# Reshaping a nanobody against a Pedobacter response regulator

The target is a response regulator from Pedobacter, or possibly one domain of it.

Target sequence: MDLHLENMHQVILIDDDPTHHYLAEALIKHHKVLEDYRSYIDPKAALIDLVDAYYTTGQLPDIILLDLNMPGVSGWEFLEMFENLRALINKDIKVFIVTSSIDPNDKAKSQFYSAVKGFYSKPLSSEILKAVASSSSEK

Starting nanobody sequence: QVQLQESGGGLVQAGGSLRLSCAASGSISSNNLMTWYRQAPGKQREWVATMFSNGFTLYASSVEGRFTLSRDNAKNTVYLQMNSLKPEDTAVYYCNLAFNRRQYWGQGTQVTVSS

Predicted complex (target, then binder):
Amino acid sequence: MDLHLENMHQVILIDDDPTHHYLAEALIKHHKVLEDYRSYIDPKAALIDLVDAYYTTGQLPDIILLDLNMPGVSGWEFLEMFENLRALINKDIKVFIVTSSIDPNDKAKSQFYSAVKGFYSKPLSSEILKAVASSSSEK
Amino acid sequence: QVQLQESGGGLVQAGGSLRLSCAASGSISSNNLMTWYRQAPGKQREWVATMFSNGFTLYASSVEGRFTLSRDNAKNTVYLQMNSLKPEDTAVYYCNLAFNRRQYWGQGTQVTVSS
Repeated sequence: MDLHLENMHQVILIDDDPTHHYLAEALIKHHKVLEDYRSYIDPKAALIDLVDAYYTTGQLPDIILLDLNMPGVSGWEFLEMFENLRALINKDIKVFIVTSSIDPNDKAKSQFYSAVKGFYSKPLSSEILKAVASSSSEK
Repeated sequence: QVQLQESGGGLVQAGGSLRLSCAASGSISSNNLMTWYRQAPGKQREWVATMFSNGFTLYASSVEGRFTLSRDNAKNTVYLQMNSLKPEDTAVYYCNLAFNRRQYWGQGTQVTVSS
């Protein structure tokens, strides 16, 4: 369905696994579901870019695809910092967790973060991307 | 109305240290974001460091390990401790405080690092 091409979303992926980035890029290009895609192996780099964009260009993503289990700054630590930043922003930035975690407490914990709009298991799929795109088009 | 005043800049030799202060006056929400930027002559403004309201800090790669943010809530003041300064750190340093969908900027304080 081409009706969403004009409303395609700017997306970032935050995941320390480079093979997941290759998969995500291939899926996005093949399906043309999302307009603009950036990837970060390091969640700290993503936060730095978000803070800088907030103060400079104002060009912030619509969607963040976030892994939980990352070295250094974990997905949970990212969420804590992002919630503080999100409270200052006028743009509704939605977070979708895409993770290999099988801990049922992780899904429950994610529901306490207002920015989190979905929780999905790796690997990323066309079905997940379509669900994320559809969900993000709803206000 | 919130006003910000930077202080602590000056001239220092390479390898030296300075501590910048950003003092806020007025009523400030506990949920806030404090950021230091710097701008060298002829260059674009560069992000330096950010302190989140929950205490997390982030630093630009160019300053990480040398600069440290801290906060004194009783004085409503945030500090940037700058160690092992290099001539490349020479710039006007600006603090920014953001809360309640508004931003407040100080007037800047000059830091000059001689070789």

The site lies mainly on two helical stretches of the target, one carrying Lys44, Leu47, Ile48, Val51 and Tyr55, the other Met81, Asn84 and Leu88. Numbering is sequential along each chain, with no antibody scheme. None of these binders has been made or tested; structures and outcomes alike are predictions.

## Design 1

Asparagine 32 to glycine alters a residue in the binder's first binding loop, CDR1, with no steady target contact. Due to this change, the predicted interaction is reinforced, and this becomes the current lead. Gly32 makes no steady contact either, so direct contacts do not explain the gain; glycine may let the loop bend more comfortably.

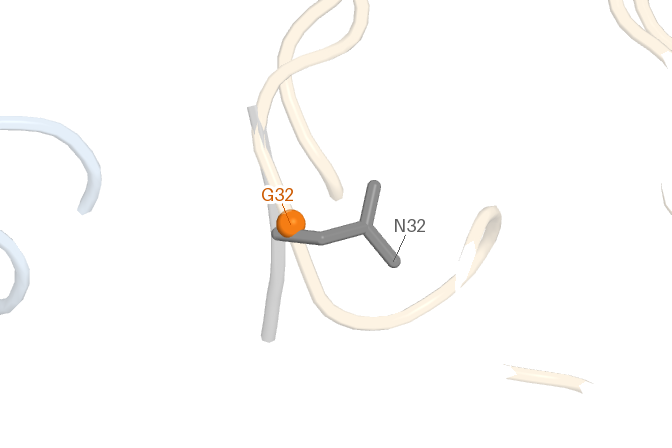
Asparagine 32 to glycine, with the old side chain gray and the new orange; target residues, blue in close-ups, are too distant to appear. Here and below, any dashes link polar atoms that lie close in one sampled model; the text follows the consensus of the predictions, so the two can differ.

## Design 2

Phenylalanine 56 to serine and leucine 58 to isoleucine both alter CDR2. Phe56 rests on target Glu77 and Met81, and Leu58 on target Lys44, Leu47 and Ile48. This variant brings no clear gain or loss in predicted binding, so the lead stands. Ser56 keeps Met81 and Ile58 keeps leucine's partners, which may explain the tolerance.

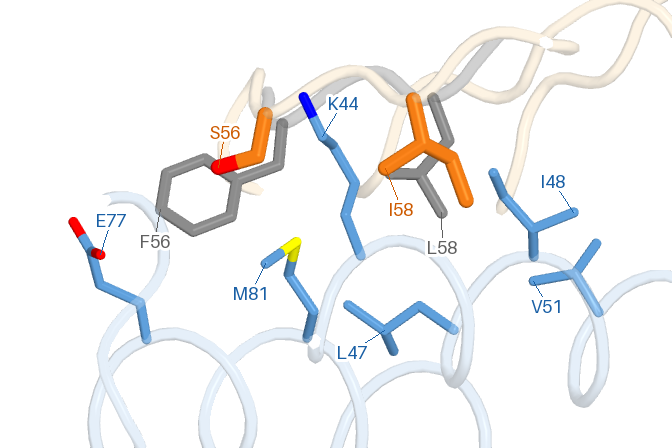
Phenylalanine 56 to serine and leucine 58 to isoleucine, near target Lys44, Leu47, Ile48, Glu77 and Met81.

## Design 3

Leucine 58 to glutamate replaces the side chain lying against target Lys44, Leu47 and Ile48. The prediction is a far less potent binder than the current lead. No reliable bound arrangement emerges. Burying a charge against Leu47 and Ile48 probably costs more than pairing with Lys44 could repay.

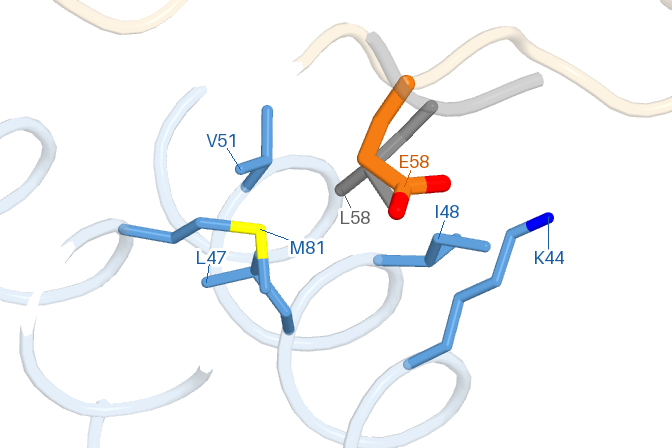
Leucine 58 to glutamate, near target Lys44, Leu47, Ile48 and Val51.

## Design 4

Phenylalanine 52 to valine in CDR2 accompanies arginine 101 to proline in CDR3. Phe52 touches target Met81 and Asn84; Arg101 touches target Leu88 and hydrogen-bonds to Asn90 and the Ala87 backbone. When this pair is modeled, the complex is greatly destabilized, with no dependable placement. Valine may leave a cavity, or proline may distort CDR3 while removing its hydrogen bonds.

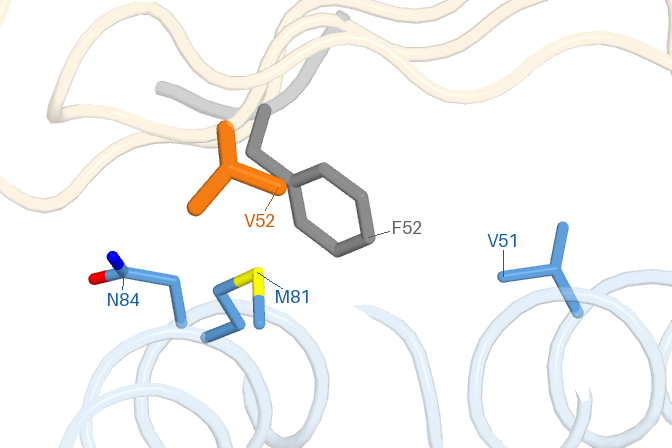
Phenylalanine 52 to valine, near target Val51, Met81 and Asn84.

## Design 5

Phenylalanine 99 to leucine and glutamine 103 to glutamate both alter CDR3. Phe99 grazes target Leu88, while Gln103 leans on target Tyr54 and Tyr55. Due to these changes, the predicted interaction is undermined. Leu99 has no steady partner; Glu103 hydrogen-bonds to Tyr54 and touches Leu88. Binder Asn96 loses its hydrogen bond to Tyr55 and binder Ala98 leaves Tyr54, losses that may outweigh the new contacts.

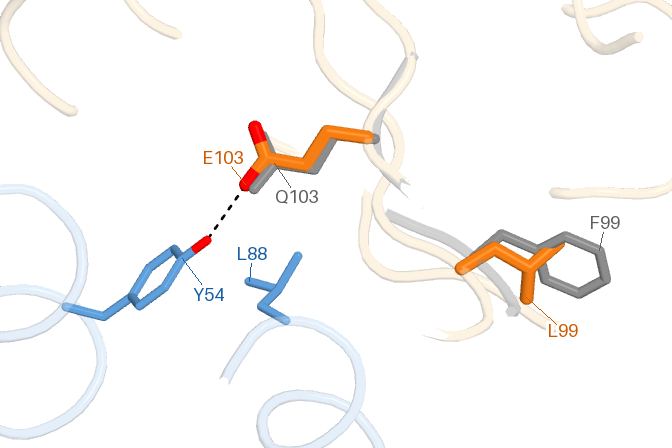
Phenylalanine 99 to leucine and glutamine 103 to glutamate, near target Tyr54 and Leu88.

## Design 6

Phenylalanine 52 to tyrosine adds a hydroxyl to the ring against target Met81 and Asn84. This variant is one to drop, as it is predicted to bind worse. Tyr52 keeps both partners, but despite some new packing elsewhere, binder Thr35 loses its hydrogen bond to target Tyr55, and binder Glu64 its salt bridge to target Lys44. The hydroxyl may fit poorly in these largely nonpolar surroundings.

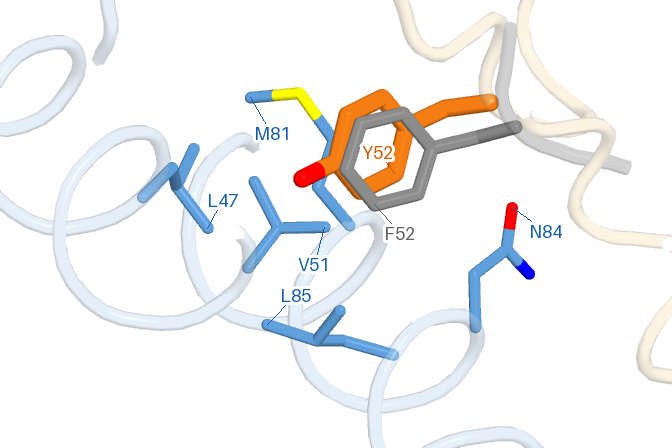
Phenylalanine 52 to tyrosine, near target Leu47, Val51, Met81 and Asn84.

## Design 7

Alanine 98 to glutamine joins glutamine 103 to proline in CDR3. Ala98 touches target Tyr54 and Leu88, and Gln103 target Tyr54 and Tyr55. The pair is expected to render the binder more potent, and this becomes the current lead.

The nanobody shifts: Gln98 lies against target Ala87 and Leu88, while Pro103 only brushes Leu88. Binder framework residues Arg45 and Trp47 gain packing against Tyr55, and Trp47 also reaches target Asp52. This new seating may explain the gain. The Thr35 hydrogen bond and Glu64 salt bridge disappear here too, so their loss alone is unlikely to explain design 6.

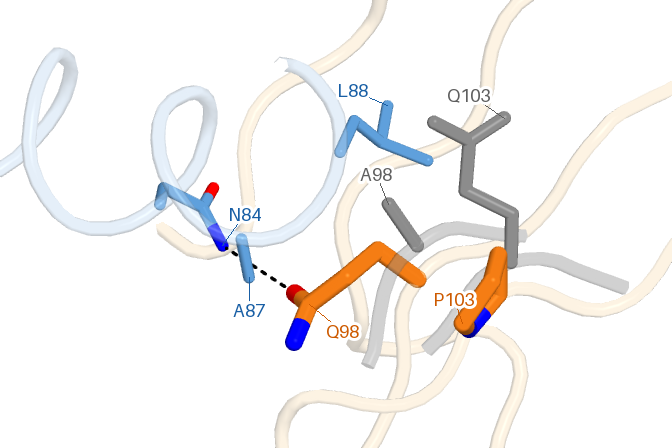
Alanine 98 to glutamine and glutamine 103 to proline, near target Asn84, Ala87 and Leu88.

## Design 8

Serine 53 to aspartate in CDR2 comes with proline 103 to histidine. Ser53 hydrogen-bonds to target Asn84 through both backbone and side chain; Pro103 skims target Leu88. When these changes are modeled, the complex is severely destabilized and its geometry is uncertain. Aspartate may upset the Asn84 bonds, though histidine could also disturb CDR3.

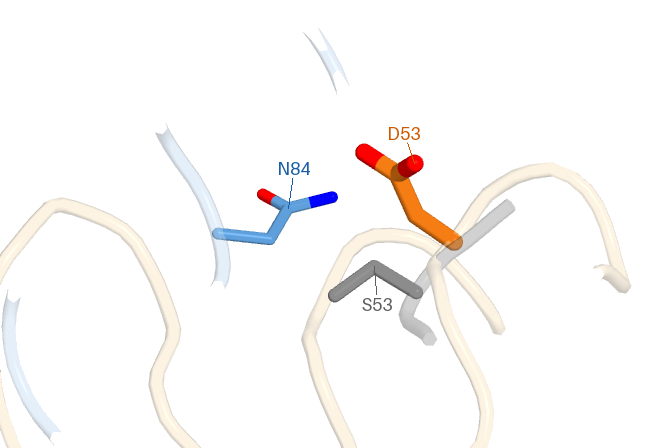
Serine 53 to aspartate, near target Asn84.

## Design 9

Leucine 33 to isoleucine in CDR1 accompanies phenylalanine 52 to glycine. Leu33 meets target Asn84 and Leu85, and Phe52 target Met81 and Asn84. Due to this pair, the predicted interaction is badly undermined, leaving no convincing complex. Removing the ring probably opens a cavity, although the isoleucine may contribute.

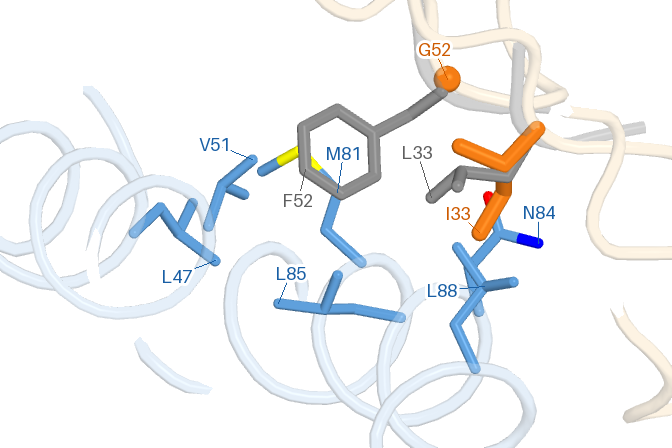
Leucine 33 to isoleucine and phenylalanine 52 to glycine, near target Met81, Asn84, Leu85 and Leu88.

## Design 10

Leucine 58 to isoleucine is now paired with arginine 101 to leucine. Leu58 touches target Lys44, Leu47 and Ile48, and Arg101 target Ala87. This variant is a keeper: it is predicted to bind better and becomes the current lead.

Ile58 retains leucine's partners and adds target Val51, binder Phe52 gains Leu47, and Leu101 merely grazes Ala87. Closer hydrophobic packing is a plausible reason, but neither change can take sole credit. Ile58 brings no net gain in design 2, where the lead and companion change differ.

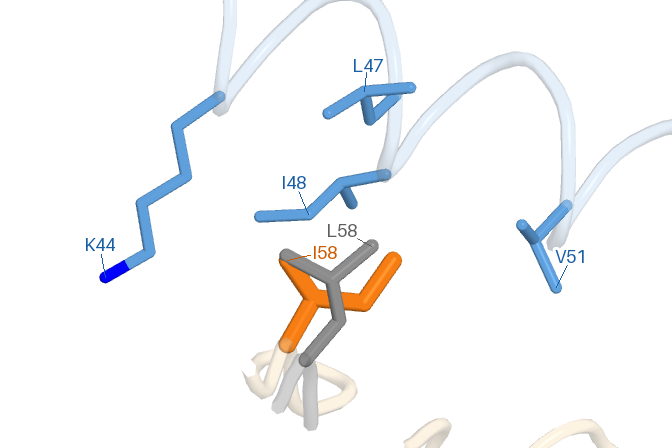
Leucine 58 to isoleucine, near target Lys44, Leu47, Ile48 and Val51.

## Design 11

Isoleucine 58 to glutamate comes with leucine 101 to arginine. Ile58 covers target Lys44, Leu47, Ile48 and Val51, while Leu101 brushes target Ala87. The changes are expected to render the binder far less potent than the current lead, and it cannot be placed reliably. Earlier leads carry Arg101, so the likely cause is glutamate on the hydrophobic patch, as in design 3.

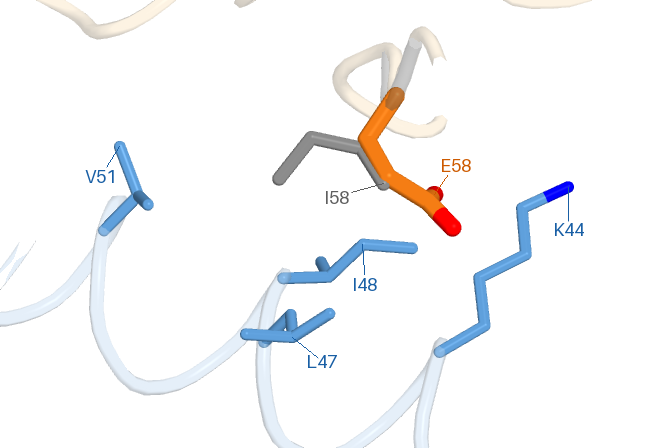
Isoleucine 58 to glutamate, near target Lys44, Leu47, Ile48 and Val51.

## Design 12

Phenylalanine 52 to histidine swaps the ring touching target Leu47, Met81 and Asn84. When it is modeled, the complex is greatly destabilized, with no trustworthy contacts to inspect. Histidine is smaller and more polar, suggesting that an aromatic ring alone is not enough.

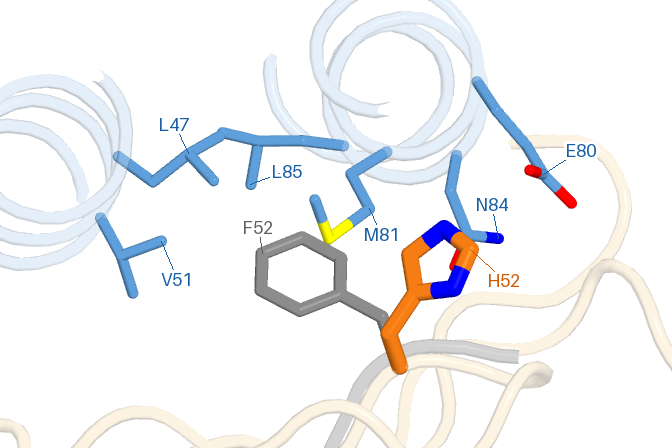
Phenylalanine 52 to histidine, near target Leu47, Val51, Met81 and Asn84.

## Design 13

Asparagine 54 to methionine alters a CDR2 residue resting on target Met81. The predicted interaction is essentially undisturbed, and the lead stands. Met54 touches target Glu80 as well as Met81, and binder Leu101 settles against target Ala87. Extra contacts evidently need not improve predicted binding.

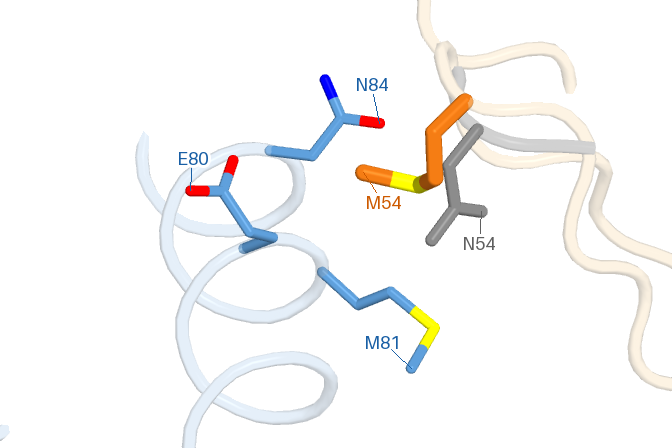
Asparagine 54 to methionine, near target Glu80, Met81 and Asn84.

## Design 14

Phenylalanine 52 to tyrosine returns, now in a lead where the ring touches target Leu47 besides Met81 and Asn84. This variant is dropped, with far worse predicted binding and no credible placement. The penalty exceeds that in design 6, perhaps because closer packing leaves less room for a hydroxyl.

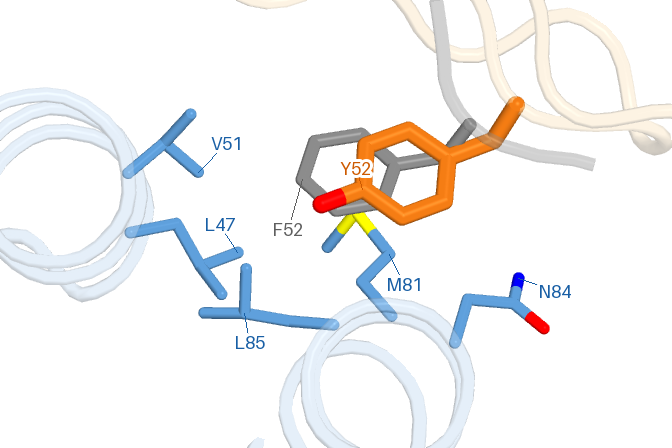
Phenylalanine 52 to tyrosine, near target Leu47, Met81, Asn84 and Leu85.

## Design 15

Serine 53 to lysine accompanies isoleucine 58 to threonine. Ser53 hydrogen-bonds to target Asn84, and Ile58 covers the patch around target Leu47 and Ile48. The pair is predicted to render the binder far less potent, and its position is unresolved. Lysine may crowd Asn84, while threonine offers less hydrophobic surface; either could be responsible.

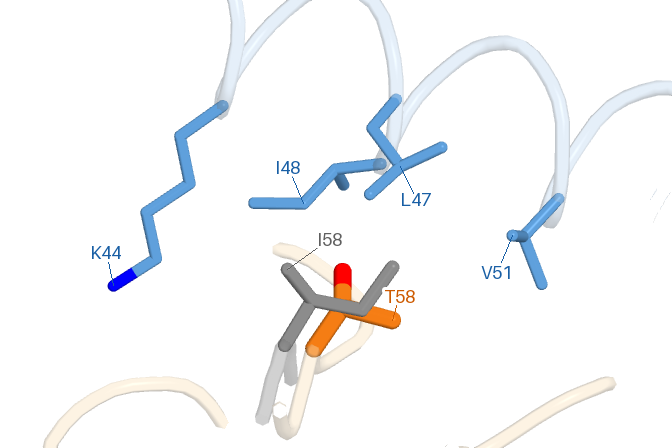
Isoleucine 58 to threonine, near target Lys44, Leu47, Ile48 and Val51.

## Design 16

Phenylalanine 56 to asparagine joins isoleucine 58 to serine. Phe56 touches target Lys44, Val73 and Met81, beside the patch under Ile58. When both changes are modeled, the complex is severely destabilized, with no well-defined arrangement. Design 2 tolerates a polar residue at position 56, so suspicion falls on Ser58, though it is not tested alone.

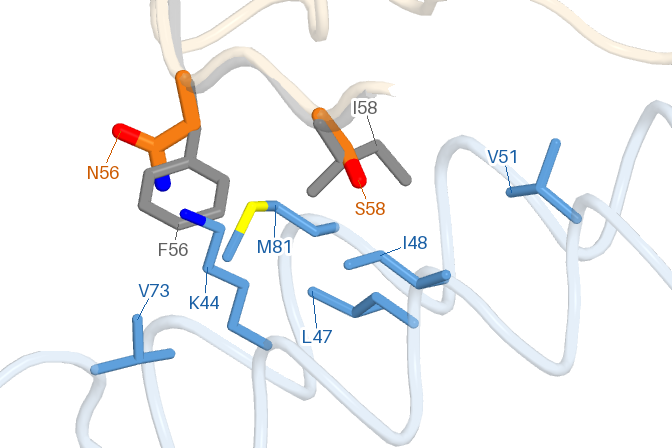
Phenylalanine 56 to asparagine and isoleucine 58 to serine, near target Lys44, Leu47, Ile48, Val73 and Met81.

## Design 17

Leucine 101 to isoleucine reshapes a CDR3 side chain that just reaches target Ala87. The predicted interaction is essentially undisturbed, and the lead stands. Binder Trp105 gains contact with target Leu88, but Ile101 still only grazes Ala87, so its branching probably matters little.

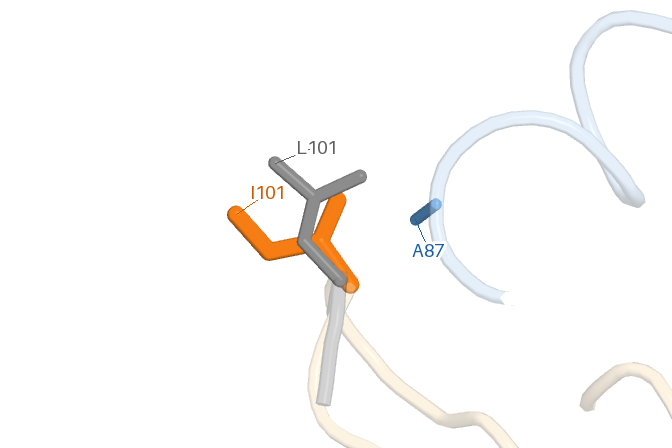
Leucine 101 to isoleucine, near target Ala87.

## What this target wants

The best overall is design 10, predicted to bind far better than the start, with a confidently modeled interface. It carries Gly32, Ile58, Gln98, Leu101 and Pro103.

Final sequence: QVQLQESGGGLVQAGGSLRLSCAASGSISSNGLMTWYRQAPGKQREWVATMFSNGFTIYASSVEGRFTLSRDNAKNTVYLQMNSLKPEDTAVYYCNLQFNLRPYWGQGTQVTVSS

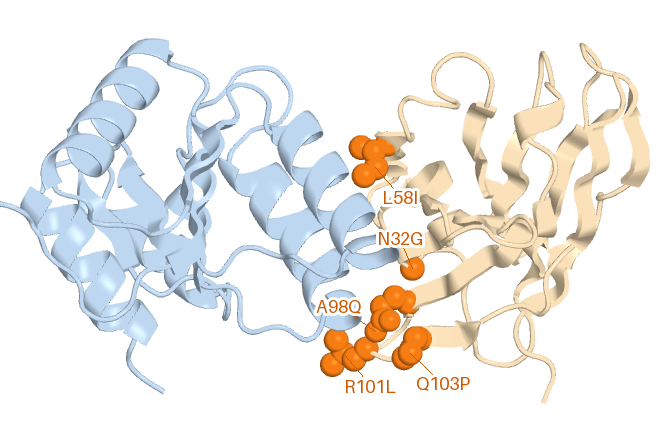
The final complex, with the target pale blue, the binder pale orange and side chains that differ from the start as orange spheres.

The predictions favor a hydrophobic center in CDR2: phenylalanine at binder position 52 against target Leu47, Met81 and Asn84, and isoleucine or leucine at 58 over target Leu47 and Ile48. Beside them, the small Ser53 hydrogen-bonds to Asn84, although it is never changed alone.

Binder Thr35, Tyr37, Arg45, Trp47 and Asn96 surround target Tyr55, and Glu64 again pairs with target Lys44 in the final model; none of these is varied. Binder Leu33 and Gln98 cover target Leu88. The predictions also favor glycine at 32, and Gln98 with Pro103 as a pair, while positions 54 and 101 allow some latitude.

They argue against glutamate at 58 and against tyrosine or histidine at 52. On the weaker evidence of paired changes, they also discourage small side chains at 52, charged ones at 53 and small polar ones at 58.